Fitting an antibody to ribosomal protein uL23

A surface that mixes exposed hydrocarbon with both kinds of charge poses a double problem: a binder must cover the nonpolar groups without stranding the charged ones away from water or a partner. Here that surface belonged to large ribosomal subunit protein uL23 of Rickettsia akari, and the binder was an antibody Fv. Nothing was measured experimentally; all structures and binding effects were computational predictions.

Target sequence: MSSYKYYDLIRKPIITEKTTNISEQNKYAFYVDKFAKKLTVKKAIEEIFKVKVKKVNILNVKGKKKTFKGITGTQINRKKAIVTLEKDHNIDFAGGIK

Starting Fv: VH: QVQLQESGPGLVKPSETLSLTCTVSGFSDDYYIWHWVRQAPGKGLEWLGVIRDPDDTDYNTPFTSRLTISVDTSKNQFSLKLSSVTAADTAVYYCARLDLLENDHWGQGTLVTVSS VL: EIVLTQSPDFQSVTPKEKVTITCRASQSILVLLHWYQQKPDQSPKLLIKHAKTLESGIPSRFSGSGSGTDFTLTINSLEAEDAATYYCQQVFSDIRTFGQGTKLEIK

Predicted structure:
């Protein structure tokens, strides 16, 4: 299985008060696809942001029930990735606040 | 090499359902990230939605009540259904594989006219 | 919804000039912005990924810059074939959006 099959594995950055606090520890949170693995997330982050990744921790997030047009369904389970960058590398989450 | 081809009726009556199919060929894995985008004549691009597997879809907000995107994995086809159409839904409809890191793949587009 | 506002909507340009097109996002999207070129009766063509990365096969006269909310597409020496409509697209959210487009015409 080619690691390049999973390049759309980074769904979106998670920017909240909590995740902003961990960015001081050079850690950055993303929602990722359900098939995401540590190595593919590492490669994707390094390619997108031009940084070096020290480690990736992946957490499962349980889906919640949703109602749409009167029909109740369950949201898909998602994964969070906590990406720790190597020393002297960062992603400018705060710089985009301007 | 991935190739996408849109198909469906070129004319749809107002209030009816617009239905299109995108057939994918040259694709060698089971991971699907398929988008629909449309463009009204003389207007800009409008993203409609994405499907990543049969129960993983996201729709652009104005379309959440009218739009359904689905996939038939046995036929390597995905489809778009837009209900209750009006003349404002006249557009060229594109299917596409849009990825953060890989090259884009777009169909040639198909014009759908909504007219009595 | 993340709104992308391009400027200008239209520009008439002379060959060999430097052309600058801007895209402003309603919130930070980091570097997660793509630029597309579309010629009449053709599908959109990806020019630049992630604000700055030139897509394979795209001439080096195209460049991109920016992060956060303000982004720029630059054509350093305009060619006649660059007459087209240009769109920015944010890929920060699962729900994608395009800017309204910038049409370049040759004088």
């Amino acid at each position: 299985m080619s690691s390049y099959k999973y390049y759309d594995l980074i769904r979106k950055p998670i920017i909240t008060e909590k995740t902003t606090n961990i960015s001081e520890q050079n850690k950055y949170a993303f929602y990722v696809d359900k098939f995401a693995k540590k190595l593919t997330v590492k490669k994707a982050i390094e390619e997108i942001f031009k940084v070096k990744v020290k480690k990736v921790n992946i957490l499962n997030v349980k889906g919640k029930k949703k109602t749409f047009k009167g029909i109740t369904g369950t949201q898909i389970n998602r994964k969070k990735a906590i990406v720790t960058l190597e020393k002297d590398h960062n992603i400018d989450f705060a710089g985009g606040i301007k | 090499q991935v190739q996408l081809q849109e198909s469906g009726p070129g004319l749809v009556k107002p209030s009816e359902t617009l239905s299109l199919t995108c057939t994918v060929s040259g694709f060698s894995d089971d991971y699907y990230i398929w988008h629909w985008v449309r463009q009204a004549p003389g207007k800009g691009l409008e993203w409609l939605g994405v499907i990543r597997d049969p129960d993983d879809t996201d729709y652009n907000t104005p379309f959440t009540s009218r739009l359904t995107i689905s996939v038939d994995t046995s036929k390597n086809q995905f489809s778009l259904k837009l209900s209750s159409v009006t003349a404002a839904d006249t557009a060229v409809y594109y299917c596409a594989r849009l990825d953060l890191l890989e090259n884009d793949h777009w169909g040639q587009g198909t014009l759908v006219t909504v007219s009595s | 919804e993340i709104v992308l506002t391009q400027s200008p909507d239209f520009q008439s340009v002379t060959p060999k000039e430097k052309v600058t097109i801007t895209c402003r996002a309603s919130q930070s999207i980091l570097v997660l912005l793509h630029w597309y070129q579309q010629k009449p009766d053709q599908s959109p063509k990806l020019l630049i990924k992630h604000a700055k990365t030139l897509e394979s096969g795209i001439p080096s006269r195209f460049s991109g810059s920016g992060s956060g909310t303000d982004f720029t597409l630059t054509i350093n020496s305009l060619e006649a074939e660059d007459a087209a409509t240009y769109y920015c697209q944010q890929v920060f959210s699962d729900i994608r959006t395009f800017g309204q487009g910038t049409k370049l015409e040759i004088k």

Binder residues carry the prefix HC (heavy chain) or LC (light chain) and are numbered sequentially along each chain; unprefixed residues belong to the target. Each mutant was made from and compared with the baseline, the best design so far, and its edits were kept only if it improved on that design.

1. HC L98M changed a CDR-H3 leucine that had no steady target contact. Predicted target engagement was greatly reduced relative to the baseline. No reliable pose emerged, so contacts could not explain the loss; the leucine may have supported the loop's shape.

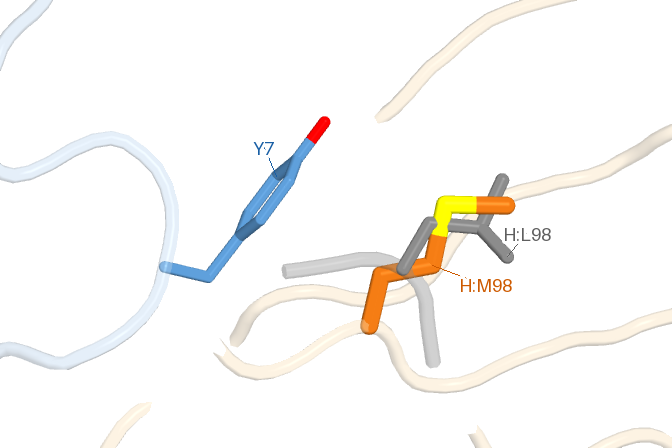
HC L98M near target Y7, with the old side chain gray, the new one orange and target residues blue. Each close-up shows one of several predicted models, with close polar atoms joined by dashes; only those that persist from model to model count as bonds in the text.

2. HC E102R + LC V31M + LC F92I replaced residues that lay against Y7, F49 and the P13/I15 pair, respectively. This mutant was predicted to stick worse than the baseline. The arginine hydrogen-bonded to Y7 and the K5 backbone, but the methionine only grazed I48 and F49, and the isoleucine kept P13 without I15. LC L32 also left P13, and HC D99 lost its hydrogen bond to the D8 backbone. Thinner nonpolar packing probably outweighed the new bonds.

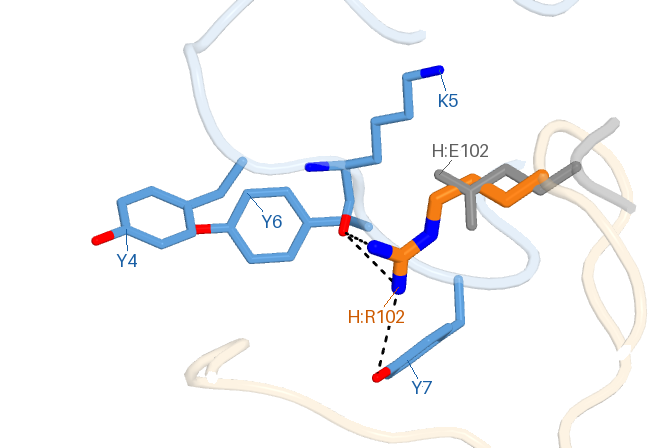
HC E102R beside target Y4, K5, Y6 and Y7.

3. LC S28E + LC H50F + LC R96F altered a hydrogen-bond partner of the G96 backbone, a contact with I48 and a salt bridge to D8. Predicted affinity was severely compromised. The complex could not be modelled with confidence. Phenylalanine could not have kept the salt bridge, although any of the edits might have been responsible.

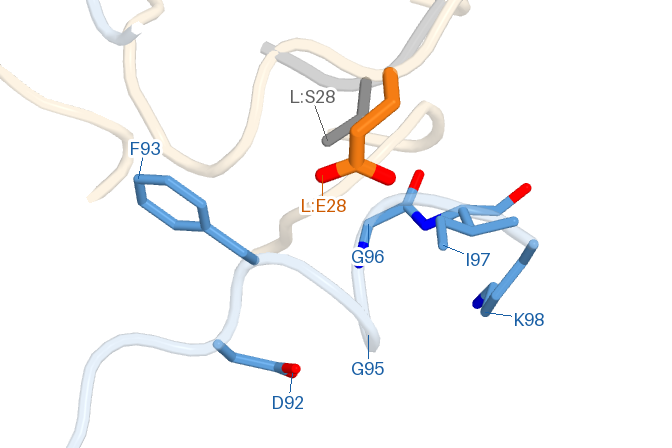
LC S28E near target F93, G95 and G96.

4. HC R52H replaced a CDR-H2 arginine that rested against R11 despite their like charges. The bottom line was much poorer predicted binding. No dependable pose was found. Arginines can stack their flat guanidinium groups, so the apparent repulsion may have concealed a useful contact.

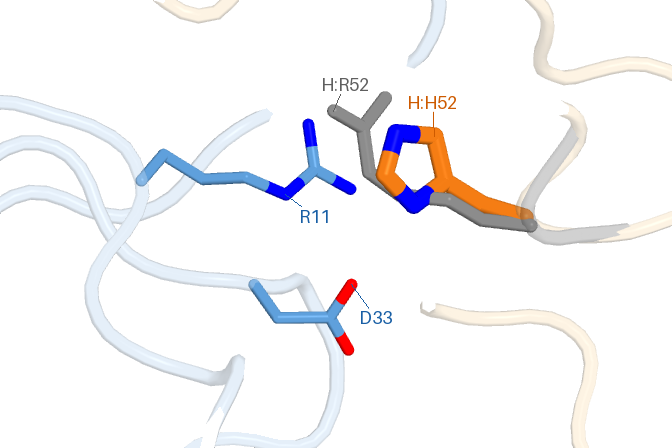
HC R52H with target R11 and D33.

5. HC E102V + LC H50M put nonpolar side chains where the originals met Y7 and I48. Computed engagement fell far below the baseline. The binder's placement was uncertain, leaving the cause open.

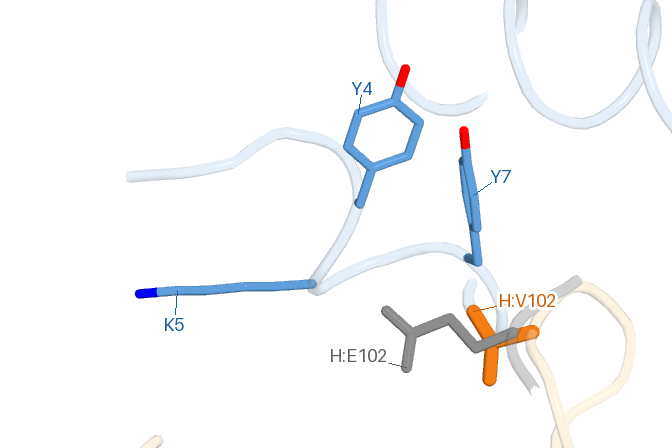
HC E102V near target Y4, K5 and Y7.

6. HC E102F + LC H50K gave those same neighbours of Y7 and I48 an aromatic ring and a positive charge. The binder bearing them was expected to stick far worse than the baseline. Again no trustworthy pose resulted, suggesting that at least one original residue mattered, though neither was edited alone.

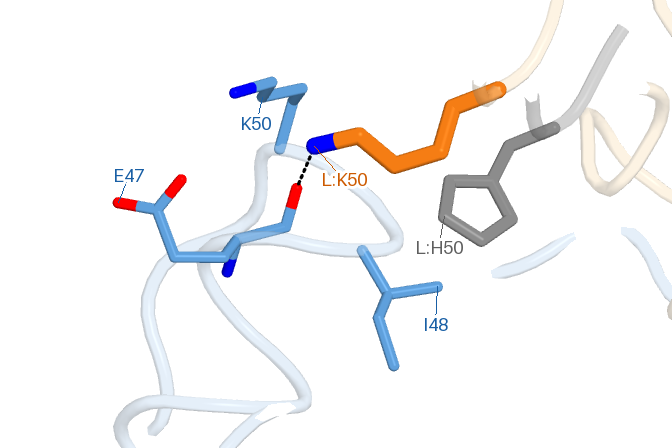
LC H50K beside target E47, I48 and K50.

7. HC L98G removed the side chain of the leucine that lacked a steady target partner. Modelled affinity was badly compromised. No convincing complex formed. Since both methionine and glycine fared poorly, leucine's branched bulk plausibly braced CDR-H3.

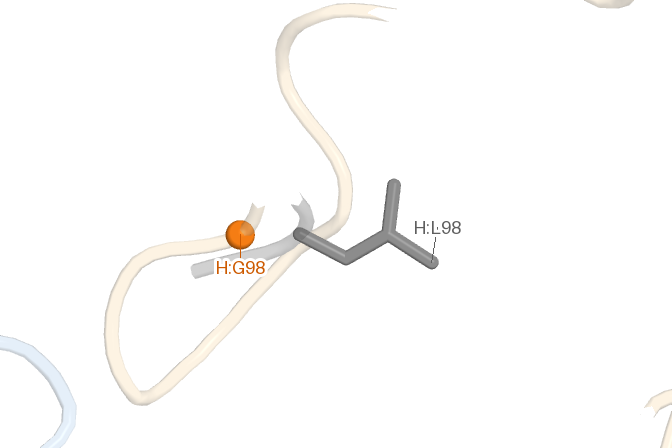
HC L98G, with no target residue close enough to be drawn.

8. HC L101W + LC F92K changed a leucine lying against helical residues A44, E47 and I48, and the ring covering P13 and I15. The result was much poorer predicted binding. Without a reliable pose, crowding at the helix and a charge on the nonpolar patch both remained possible causes.

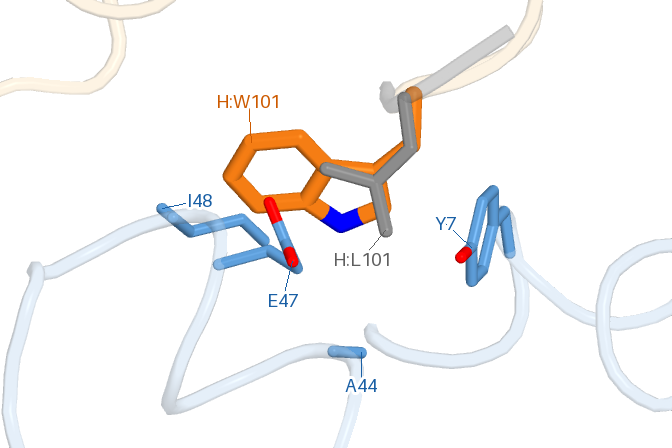
HC L101W with target Y7, A44, E47 and I48.

9. LC F92Y added a hydroxyl to the ring that covered P13 and I15. Predicted engagement was sharply reduced relative to the baseline. The binder could not be placed confidently. The position may have offered the hydroxyl neither room nor a hydrogen bond to repay the loss of water.

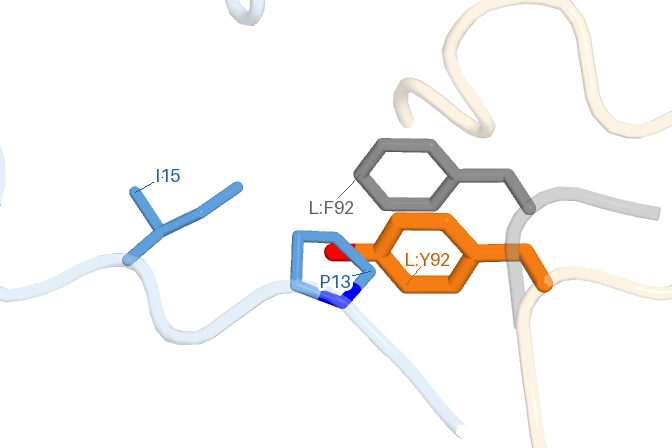
LC F92Y beside target P13 and I15.

10. HC D58T neutralized a CDR-H2 aspartate with no steady target contact. The mutant was predicted to stick better and became the baseline. The threonine merely brushed R11, but contacts changed elsewhere: HC L100 and HC L101 gained Y6 while losing I10 and A44, respectively, LC D94 reached K12, and HC D99 lost its bond to the D8 backbone. The benefit was probably indirect, perhaps from removing a charge in an already acidic loop.

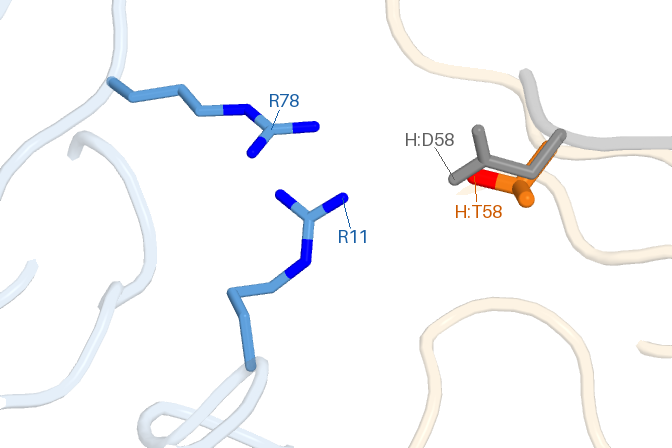
HC D58T near target R11 and R78.

11. HC D30V + HC R52K + HC L100T changed an aspartate that grazed M1, the arginine that now bridged to D8 while touching R11, and a leucine against Y6 and I48. Predicted affinity was compromised. The valine made no steady contact, the lysine stayed beside R11 without the D8 bridge, and the threonine only skimmed K5, Y7 and D8. Both the lost ion pair and the lost packing could have contributed.

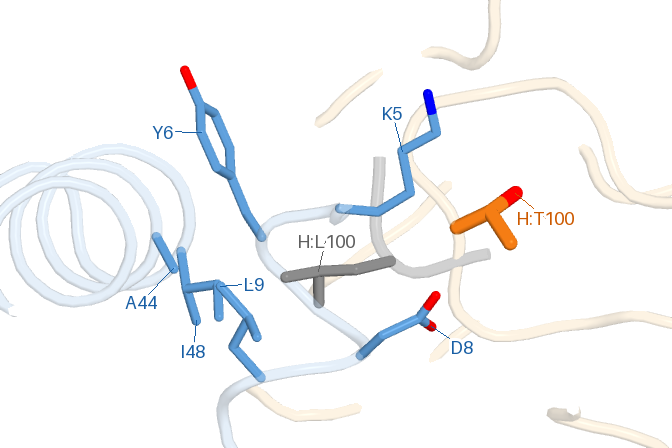
HC L100T with target K5, Y6, D8 and I48.

12. HC R52A truncated the arginine that engaged D8 and R11. The bottom line was far poorer computed binding. No credible pose remained. Together with the histidine and lysine mutants, this suggested a need for arginine's reach and broad charged tip.

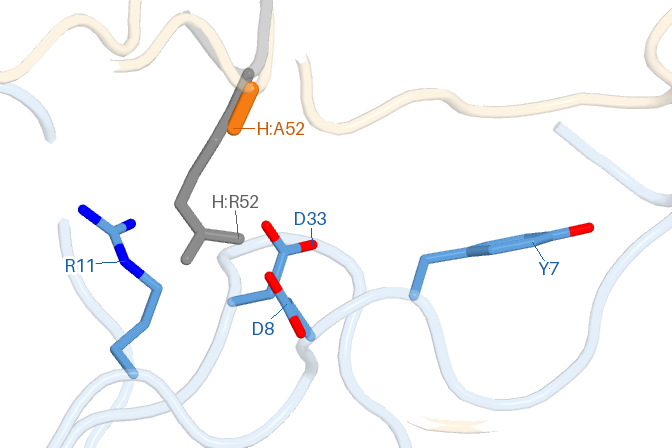
HC R52A near target Y7, D8, R11 and D33.

13. HC D53K + LC R96Q replaced the salt-bridge partners of K34 and D8. Modelled engagement was reduced relative to the baseline. The lysine paired with D33 and lay against K34 and F35, but sat near positive R11, while the glutamine found no steady partner. The new ion pair apparently did not repay those surrendered.

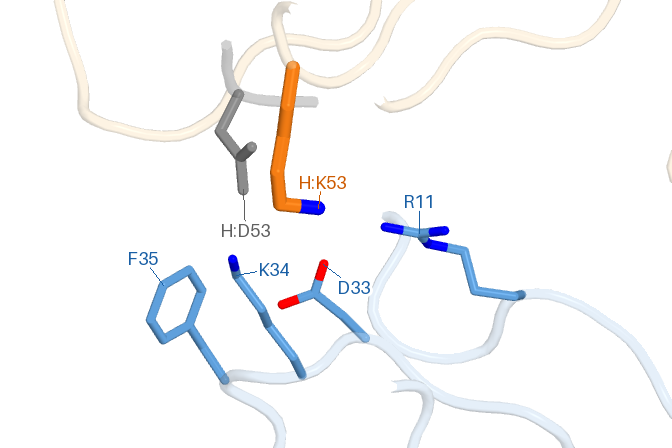
HC D53K among target R11, D33, K34 and F35.

14. HC Y32Q + LC D94E changed a tyrosine without steady target contact and an aspartate bridged to K12 and R78. This binder was expected to stick better than the baseline, and both edits were carried forward. The longer glutamate packed and paired with R11 instead, the glutamine stayed clear of the target, and LC S28 lost its packing against G96. Another acid at R11 may have eased that residue's proximity to HC R52, though an indirect effect of the glutamine could not be excluded.

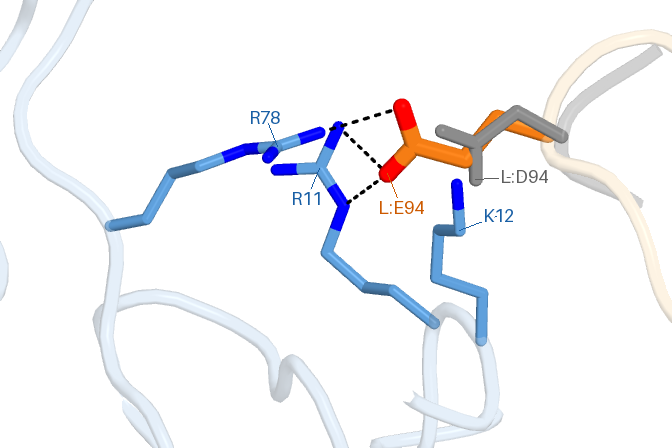
LC D94E with target R11, K12 and R78.

15. HC D29W + LC F92L replaced an aspartate that by now had no steady contact and the ring on P13 and I15. Predicted affinity was severely compromised. The pose shifted, the tryptophan found no lasting partner, and the leucine reached P13 but not I15. Like isoleucine earlier, it seemed too short to span the patch.

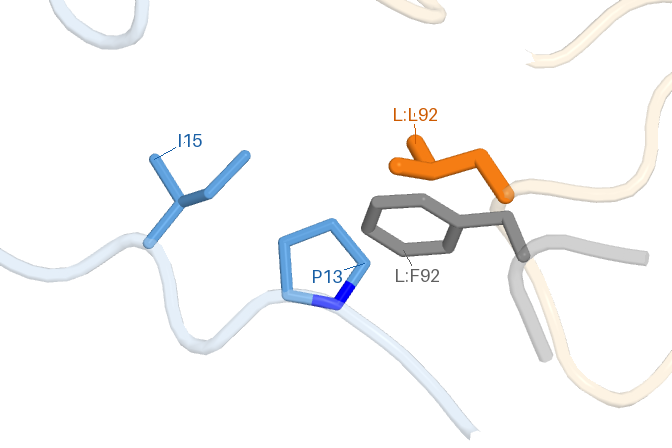
LC F92L beside target P13 and I15.

16. HC Y31F + HC D56W + LC L32W altered a tyrosine on F35, an aspartate that bridged to R11 and touched I76, and a leucine on P13. The outcome was much poorer predicted binding. No pose was secure enough to interpret; the added bulk and the removed charge were both plausible causes.

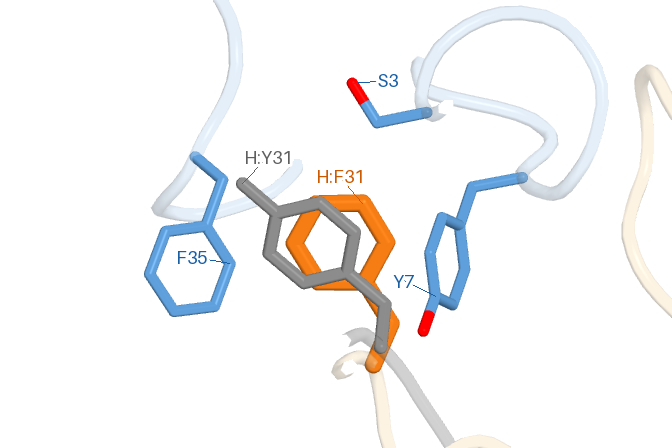
HC Y31F near target S3, Y7 and F35.

17. HC I33P + HC D99T + LC S93D changed an isoleucine and a serine then lacking steady contacts, and an aspartate close to the like-charged D8. Predicted engagement improved, making this mutant the baseline. In a shifted pose, the proline and threonine both packed against D8, the new aspartate paired with K12, and HC Y31 gained hydrogen bonds to R11 and D33. Relieved repulsion and the added salt bridge probably helped, but no edit could be credited alone.

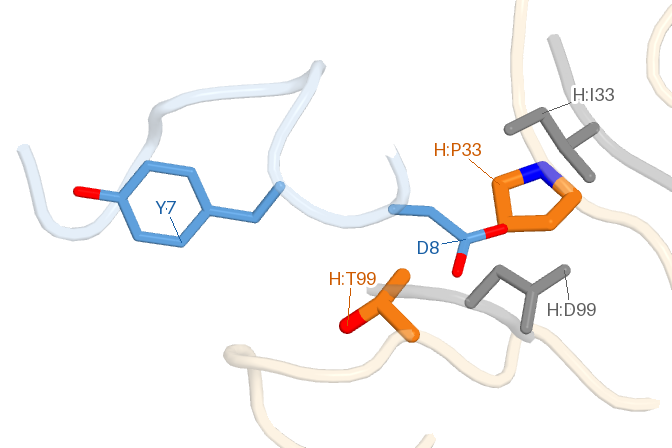
HC I33P + HC D99T beside target Y7 and D8.

18. LC L30F + LC F92Y + LC R96A changed a leucine against P13, F49 and F93, the ring on P13 and I15, and an arginine now only grazing D8. The mutant was predicted to stick far worse than the baseline. The new phenylalanine added I15 to the leucine's contacts, the tyrosine traded I15 for K12, the alanine made no steady contact, and LC L32 lost F49. The loss fitted the earlier result for LC F92Y alone, although the other edits may have contributed.

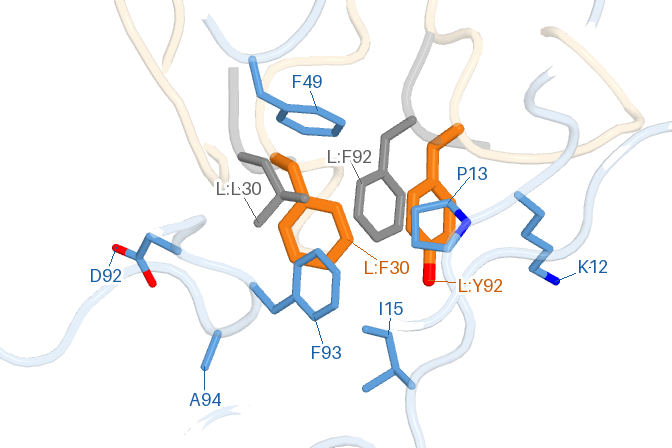
LC L30F + LC F92Y with target K12, P13, I15, F49 and F93.

The best design was mutant 17, predicted to bind far better than the start. It carried HC Y32Q + HC I33P + HC D58T + HC D99T + LC S93D + LC D94E.

Final Fv: VH: QVQLQESGPGLVKPSETLSLTCTVSGFSDDYQPWHWVRQAPGKGLEWLGVIRDPDDTTYNTPFTSRLTISVDTSKNQFSLKLSSVTAADTAVYYCARLTLLENDHWGQGTLVTVSS VL: EIVLTQSPDFQSVTPKEKVTITCRASQSILVLLHWYQQKPDQSPKLLIKHAKTLESGIPSRFSGSGSGTDFTLTINSLEAEDAATYYCQQVFDEIRTFGQGTKLEIK

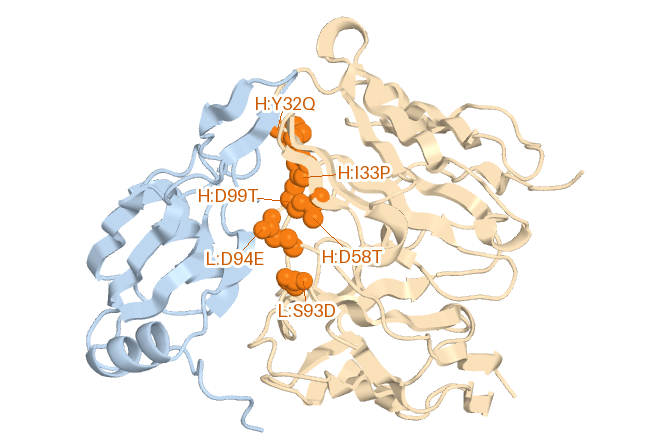
The final complex, with the target pale blue, the binder pale orange and side chains that differ from the start as orange spheres.

On the target's nonpolar surface, the predictions favored keeping phenylalanine at LC 92 across P13 and I15, aliphatic residues at LC 30 to 32 around F49, and leucines at HC 100 and HC 101 against I10 and the helix bearing I48. HC E102 on Y7 and LC H50 on I48 were also retained, though they were edited only in combinations.

Around that surface, they favored acids facing the target's bases: HC D53 for K34, HC D56 for R11, LC D93 for K12, and LC E94 for R11 and, in the final pose, R78. D8 was best met by arginine at HC 52 and compact neutral residues at HC 33 and HC 99, while HC Y31 supplied hydrogen bonds nearby and threonine suited HC 58 better than aspartate. The predictions argued against smaller or more polar residues at LC 92, against removing HC R52 merely because it faced a like charge, and against treating HC L98 as dispensable because it lacked target contacts.